Designing an antibody Fv against a RelE/StbE family toxin

This site asks a binder to deal with oily and charged side chains at once: on a mostly helical surface, leucines and aromatic rings lie among lysines, an arginine and a glutamate. The target is a RelE/StbE family mRNA interferase toxin from a type II toxin-antitoxin system of Candidatus Collierbacteria. Every structure and outcome here is computed, not measured.

Target sequence: MEIEYPKRFLKAVRNLPLSEQLLLSQKIEIFKNNPQDPKLKTHQLTGKLKHIHSFSLTHSKRVLFVINDSKYIFIAVGSHDQVYR

Starting Fv: VH: EVQLVESGGGLVQPGGSLRLSCAASGFSILSAEIHWVRQSPGKGLEWVARIVPVDGDIRYADSVKGRFTISADTSKNTAYLQMNSLRAEDTAIYYCSRKIIVEKLALDYWGQGTLVTVSS VL: DIQMTQSPILLSASVGDRVTITCRASQDISLLLAWYQQRTNGSPRLLIYSASRLYSGVPSRFSGSRSGTDFTLTISSLQPEDEADYYCQQDYSDRLTFGAGTKVEIK

This is the structural model for those sequences.
Amino acid sequence: MEIEYPKRFLKAVRNLPLSEQLLLSQKIEIFKNNPQDPKLKTHQLTGKLKHIHSFSLTHSKRVLFVINDSKYIFIAVGSHDQVYR
Amino acid sequence: EVQLVESGGGLVQPGGSLRLSCAASGFSILSAEIHWVRQSPGKGLEWVARIVPVDGDIRYADSVKGRFTISADTSKNTAYLQMNSLRAEDTAIYYCSRKIIVEKLALDYWGQGTLVTVSS
Amino acid sequence: DIQMTQSPILLSASVGDRVTITCRASQDISLLLAWYQQRTNGSPRLLIYSASRLYSGVPSRFSGSRSGTDFTLTISSLQPEDEADYYCQQDYSDRLTFGAGTKVEIK
């Protein structure tokens, strides 16, 4: 499995509290094993954003990603307001 | 393949200066923290400094703060350690190493090291 | 700074022995502890991260565990190539610190 972390995503990760950065690393290990693992609550967005997928980081924060040619590109992390721009 | 190559070590007098380089290949330093760690016979491994090139965040050990400056040039995929006001206790092998920001894998790749000798 | 107290300083064992090295942090560091191997004339090599996670390419005879602020590296069956220095390192604070090291010798 190939995952890409663009500069914008890396900066967003750096802005997370340390506890959430650690949780993200754990969630990414789960994701690498199975992107559809129930612990992730992965779902595809709707409407104009139907090419974007989301998984849970915390109750209030999510990771957004797209799939391109079997590569996963992590594009955003944060609250709903922070990730929908 | 991931590689880190240190260079710039040598013999220098107390009070002198050296600039170390850490050339990275096989990954972008924007994805990582770049760390300098030194090793001397009397002290084992001692962390010196690190830079996070993507946001410019920098940290130093107290033993080097004010004398050493860490920097990065992302266009060359290279980190640097400018060492000023060198002392005998700075004599060590200096390693650069990386820590990937997202995956928290600790210092997973280390260079071969470059020797700095501070002696009269 | 967080102090990492590593023991023993020197350990002598035979091939096939179970070897245990311990490291105690001066405060809580969560799971943010790594173990490194350094062979003579070599650079440090990551073995274990997050206290118990085996790094890719590291033999499964290496394992790590945590009890509070006490951390353990175990080699289940010592091999000749495991003769090396071993270091723990905390990654909880922005200022990384290492244990003083444990030399493992083959009898």

Numbering runs sequentially along each chain rather than following an antibody scheme. Antibody residues are marked heavy or light, and all others belong to the target. Each trial modifies the current lead, initially the starting Fv.

1. When heavy S31F is introduced, predicted binding is greatly weakened. Heavy Ser31 in CDR-H1 only grazes Leu10, and the variant cannot be placed reliably on the target. A rigid ring may not fit here, though there are no new contacts to confirm that.

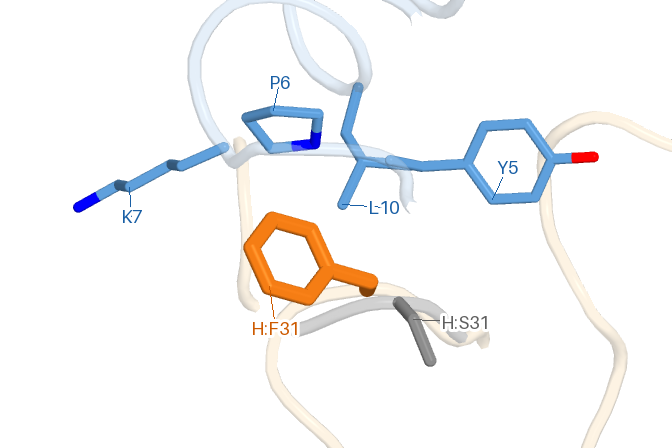
Heavy S31F laid onto the earlier pose near Tyr5, Lys7 and Leu10, with the old side chain gray, the new one orange and target residues blue. These views use one predicted model apiece and draw its polar contacts as dashes; the description keeps to bonds found in a majority of the models.

2. Introduce heavy V54Q and you get a decline in predicted binding. Heavy Val54 in CDR-H2 rests against Lys7 and Lys11, whereas glutamine hydrogen-bonds to the Lys7 backbone and leans on Leu10. The lysines' hydrocarbon stems probably prefer a nonpolar neighbor.

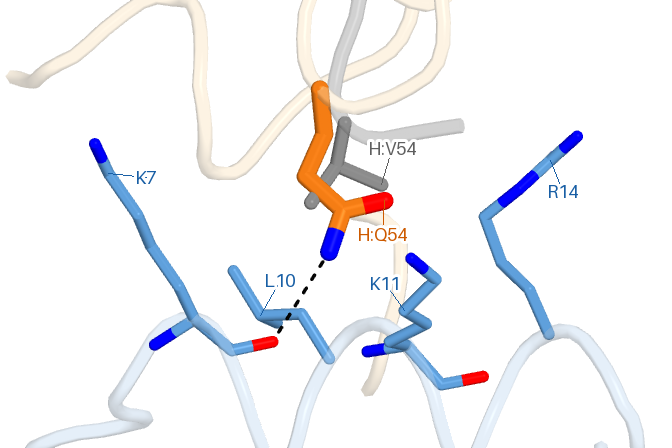
Heavy V54Q with Lys7, Leu10, Lys11 and Arg14.

3. The computed effect of heavy K104S is strongly negative. Heavy Lys104 in CDR-H3 hydrogen-bonds to Gln21 and lies against both Gln21 and Ser25. The variant yields no trustworthy pose, but serine may be too short to cover this stretch of helix.

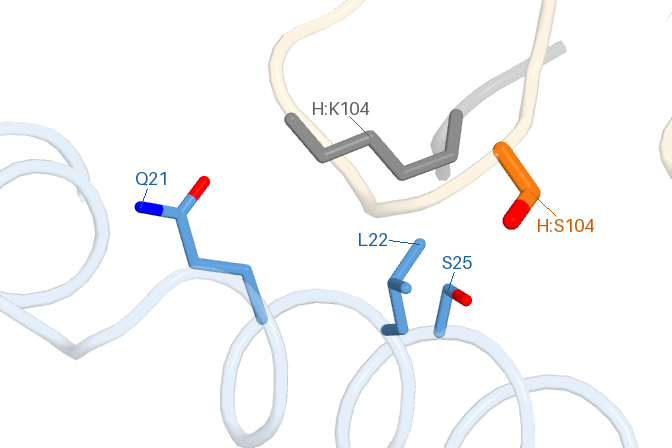
Heavy K104S laid onto the earlier pose, with Gln21, Leu22 and Ser25.

4. Heavy E103W is predicted to underperform the current lead by a wide margin. Heavy Glu103 in CDR-H3 hydrogen-bonds to Tyr5 and forms a salt bridge with Lys32. With tryptophan, no dependable complex emerges, perhaps because the indole is too bulky.

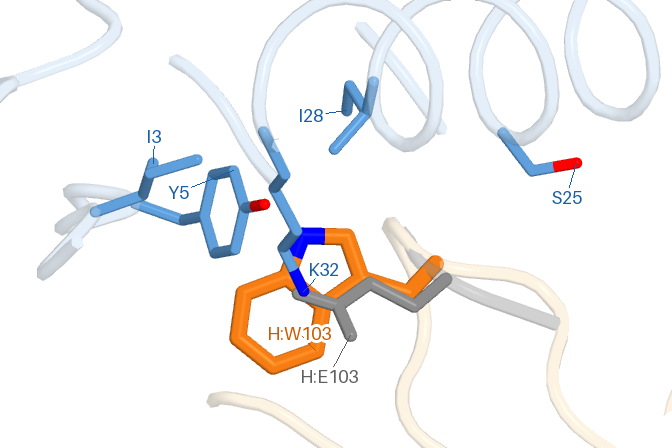
Heavy E103W laid onto the earlier pose, with Tyr5, Ile28 and Lys32.

5. With heavy L30D in place, predicted binding rises. Heavy Leu30 in CDR-H1 hardly reaches Leu10, while aspartate sits against Lys7 and pairs with its positive charge. Giving an underused position a real partner likely explains the gain. This becomes the current lead.

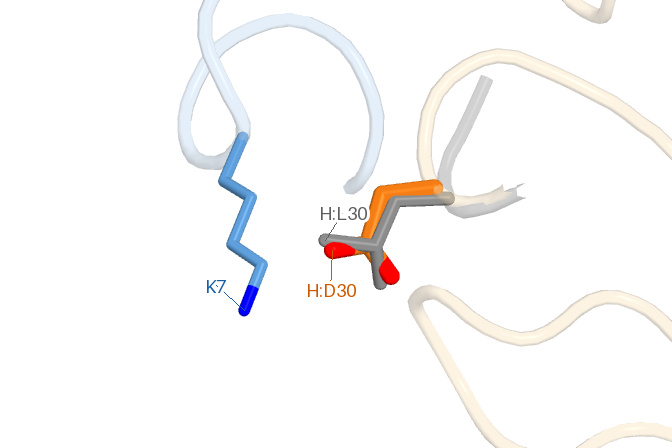
Heavy L30D with Lys7.

6. The variant carrying light L32I and Y49N is modelled as neither stronger nor weaker. In CDR-L1, isoleucine keeps the leucine's contact with Leu22 and adds Leu18. In the framework, the shorter asparagine loses the tyrosine's hydrogen bond to Glu29. The effects may cancel or both be small, and neither mutation is kept.

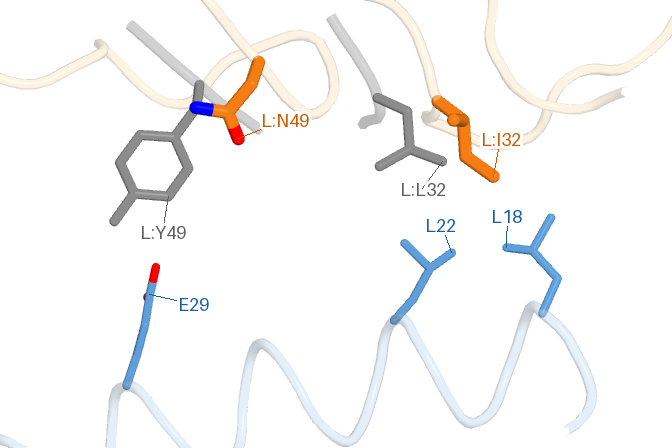
Light L32I and Y49N with Leu18, Leu22 and Glu29.

7. When heavy I101M enters the current lead, predicted binding weakens. Both side chains at this CDR-H3 position lie against Leu10 and Arg14, so the contacts don't explain the loss. Branched isoleucine may hold its shape better than flexible methionine.

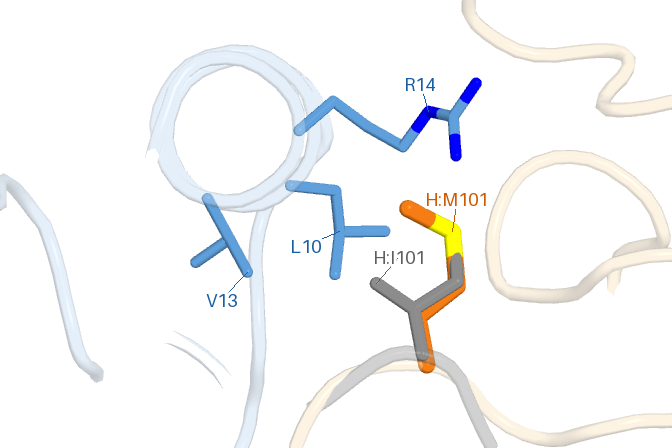
Heavy I101M with Leu10, Val13 and Arg14.

8. Combine heavy D55G and D57N and you get a steep decline in computed binding. Both CDR-H2 aspartates form salt bridges with Arg14, whereas glycine makes no lasting contact and asparagine only brushes it. Lost negative charge is the likely cause, though the two contributions cannot be separated.

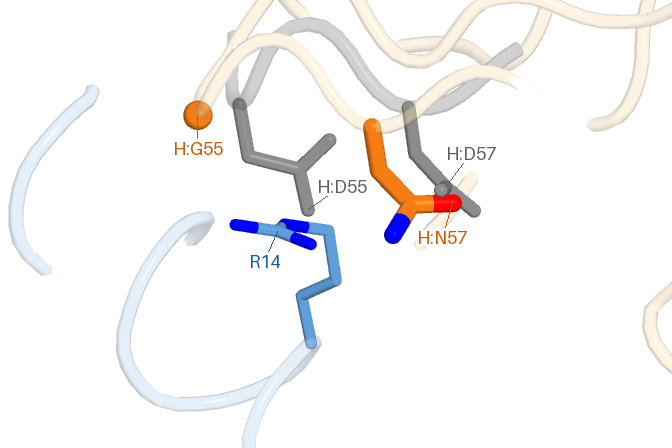
Heavy D55G and D57N with Arg14.

9. The predicted effect of heavy V54T is strongly negative. Threonine touches Lys7 and Lys11 just as valine does, although heavy Asp30 loses its packing against Lys7. That hardly accounts for so large a drop, but as with glutamine, a polar group seems unwelcome here.

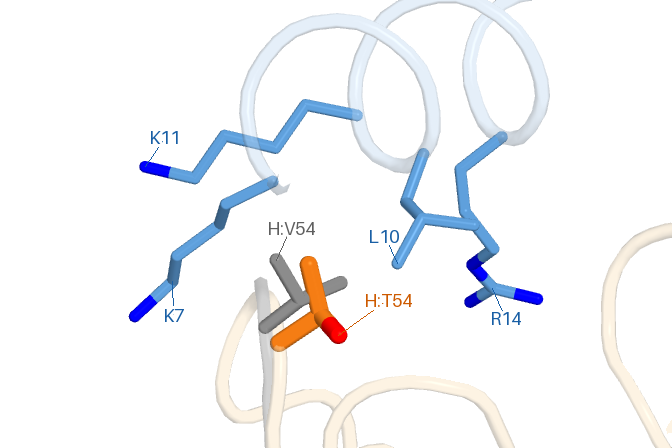
Heavy V54T with Lys7, Leu10, Lys11 and Arg14.

10. Heavy I101Q falls far short of the current lead in predicted binding. Isoleucine's close contacts with Leu10 and Arg14 shrink to glancing ones. An amide is probably a poor match for a leucine and the aliphatic part of an arginine.

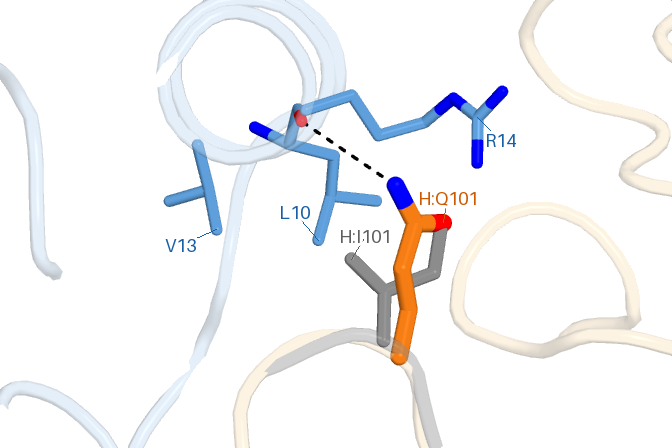
Heavy I101Q with Leu10, Val13 and Arg14.

11. With heavy E103Q in place, modelled binding stays level. The hydrogen bond to Tyr5 and salt bridge to Lys32 give way to a hydrogen bond with Glu29, which an amide can donate. The charge appears dispensable when a similarly sized side chain finds another partner. The lead keeps glutamate.

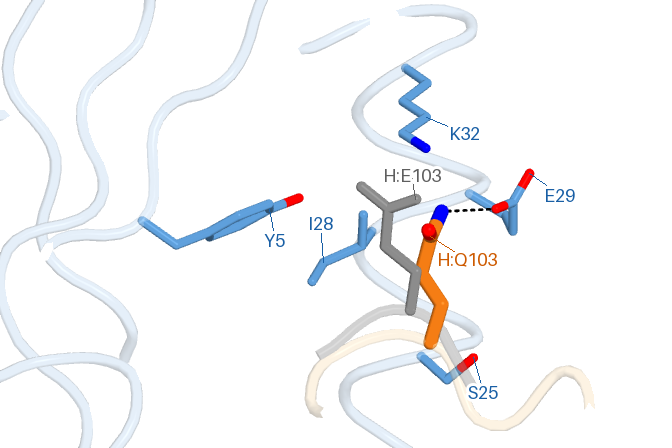
Heavy E103Q with Tyr5, Glu29 and Lys32.

12. The variant with heavy D55W and L105Y is predicted to be the weaker binder. Tryptophan stays against Arg14 and hydrogen-bonds to the Leu10 backbone, but a backbone hydrogen bond replaces the salt bridge with Arg14. In CDR-H3, tyrosine hydrogen-bonds to Lys32, where leucine had no stable partner. These additions may not repay the lost charge pair and the packing lost by heavy Val52 and heavy Val54.

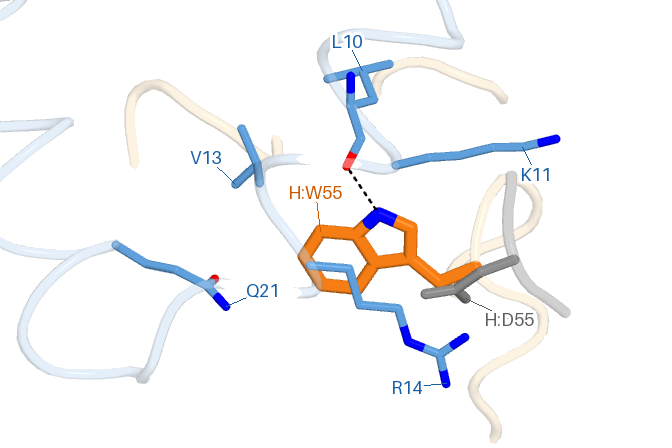
Heavy D55W with Leu10, Lys11 and Arg14.

13. When heavy E33Y and L105I are introduced together, predicted binding improves. Heavy Glu33 in CDR-H1 only skims Arg14, while tyrosine lies against it and forms a hydrogen bond. Heavy position 105 has no consistent target contact before or after. An aromatic ring suits arginine's flat guanidinium group, but neither mutation is tested alone, so the gain belongs to the pair. Both join the current lead.

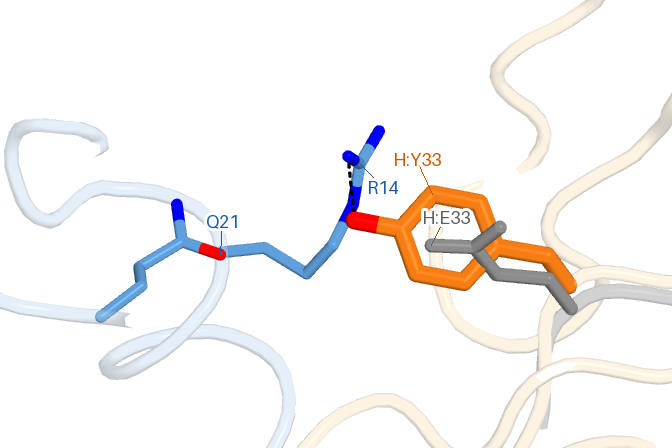
Heavy E33Y with Arg14 and Gln21.

14. Introduce heavy V52E and you get a sharp drop in predicted binding. Heavy Val52 in CDR-H2 nestles against Arg14, and glutamate makes a salt bridge with it instead. Meanwhile, heavy Tyr33 loses its packing against Arg14, and heavy Asp30 its salt bridge with Lys7. Another acid in this already acidic loop seems to disrupt more than it adds.

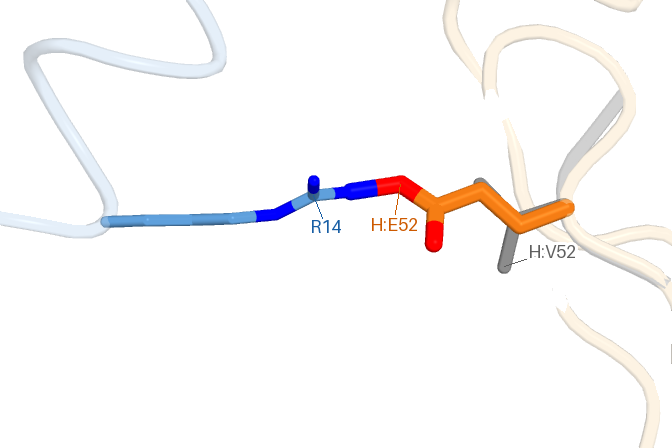
Heavy V52E with Arg14, the old binder laid onto the new pose.

15. The computed effect of heavy I100P is positive. Neither residue at this CDR-H3 position makes sustained contact with the target, so direct contacts offer no explanation. Heavy Glu103 does gain packing against Tyr5, and proline may steady a useful loop shape. The mutation is carried forward.

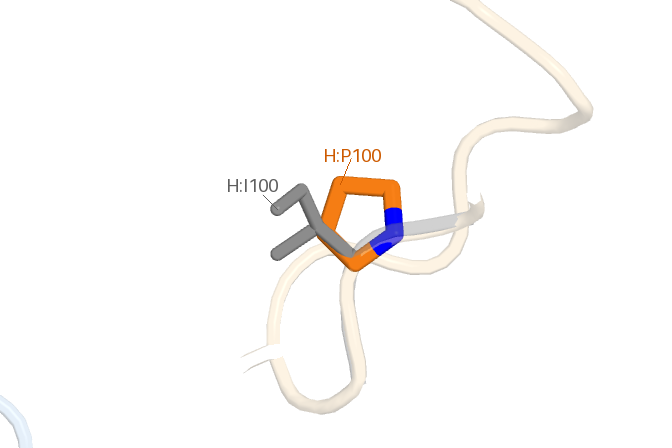
Heavy I100P, with no target residue close enough to draw.

16. With heavy S31M and K104N, the Fv is predicted to perform like the current lead. Methionine grazes Leu10 as serine does. Asparagine only skims Gln21, Leu22 and Ser25, where lysine packs closely and makes hydrogen bonds. Lysine thus looks replaceable in this combination, though the contacts don't show why asparagine fares better than serine did. Neither mutation is kept.

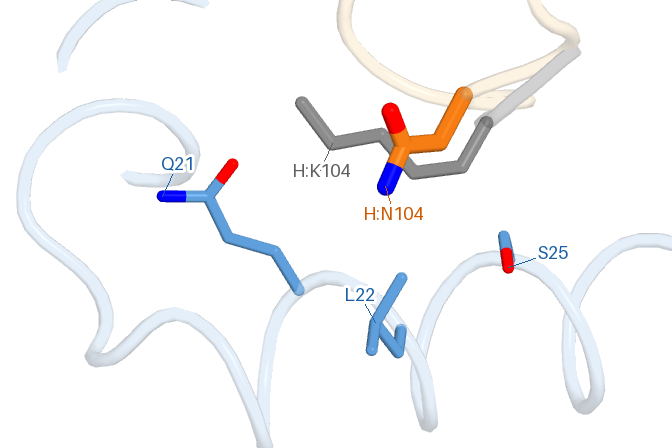
Heavy K104N with Gln21, Leu22 and Ser25.

17. With heavy D30Y and light R53S in place, predicted binding holds level. Tyrosine trades the aspartate's salt bridge with Lys7 for packing against it, and serine in CDR-L2 gives up the arginine's salt bridge with Glu29. Engaging Lys7 may matter more than how it is done. The lead is unchanged.

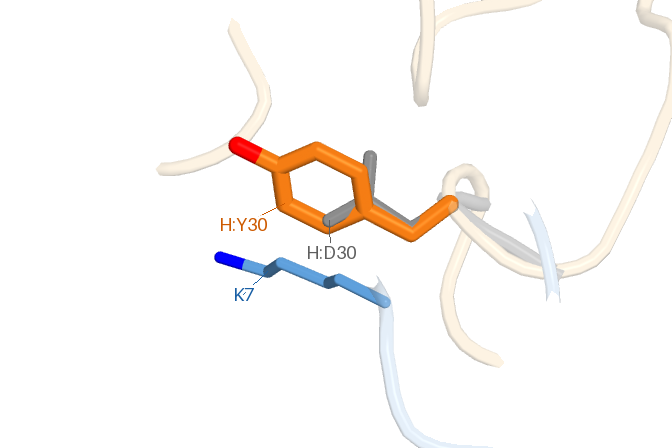
Heavy D30Y with Lys7.

18. The variant with heavy Y33D and V102F is modelled as much the weaker binder. In the lead, heavy Tyr33 holds Arg14, and heavy Val102 in CDR-H3 fits against Tyr5, Phe9 and Leu24. The variant has no reliable placement. Losing the ring beside Arg14, crowding the hydrophobic patch, or both could be responsible.

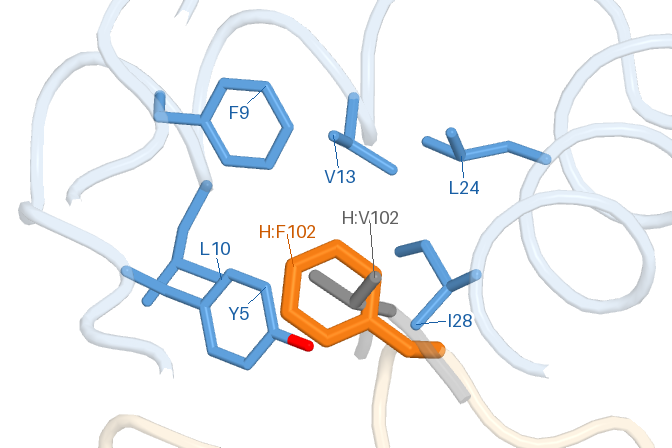
Heavy V102F with Tyr5, Phe9 and Leu24.

The best design overall comes from trial 15 and carries heavy L30D, E33Y, I100P and L105I. It is predicted to bind far better than the starting Fv, with a confidently modelled interface.

Final sequence: VH: EVQLVESGGGLVQPGGSLRLSCAASGFSIDSAYIHWVRQSPGKGLEWVARIVPVDGDIRYADSVKGRFTISADTSKNTAYLQMNSLRAEDTAIYYCSRKPIVEKIALDYWGQGTLVTVSS VL: DIQMTQSPILLSASVGDRVTITCRASQDISLLLAWYQQRTNGSPRLLIYSASRLYSGVPSRFSGSRSGTDFTLTISSLQPEDEADYYCQQDYSDRLTFGAGTKVEIK

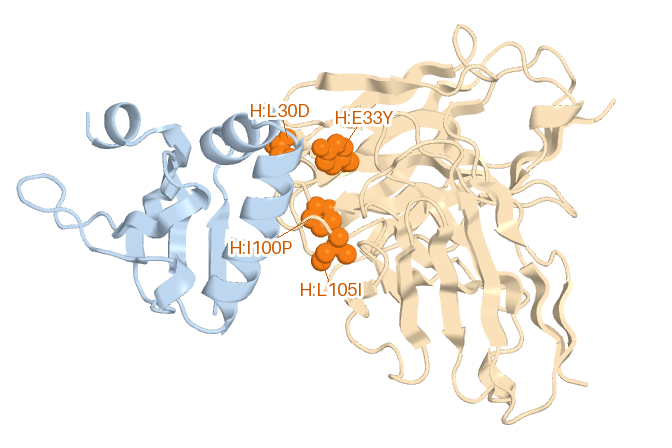
The final complex, with the target pale blue, the Fv pale orange and side chains that differ from the start as orange spheres.

For this target, the predictions favor surrounding Arg14 with mixed chemistry: aspartates at heavy 55 and 57, valine at heavy 52, isoleucine at heavy 101, and tyrosine at heavy 33, which helped in combination with isoleucine at heavy 105. Near Lys7 and Lys11, they favor nonpolar valine at heavy 54 and a side chain at heavy 30 that engages Lys7, such as aspartate.

In CDR-H3, the favored arrangement has proline at heavy 100, a compact valine at heavy 102 against the hydrophobic patch, and glutamate or glutamine at heavy 103. Lysine suits heavy 104, with asparagine tolerated in the one pairing tried. The light chain looks more forgiving, with leucine or isoleucine at light 32 covering Leu22 and neither contact with Glu29 appearing essential by itself.

The predictions argue against polar replacements at heavy 52, 54 and 101, removing the acids beside Arg14, large aromatics at heavy 31 or 103, and cutting heavy 104 down to serine. They give little reward for a new hydrogen bond or salt bridge that comes at the expense of good nonpolar packing.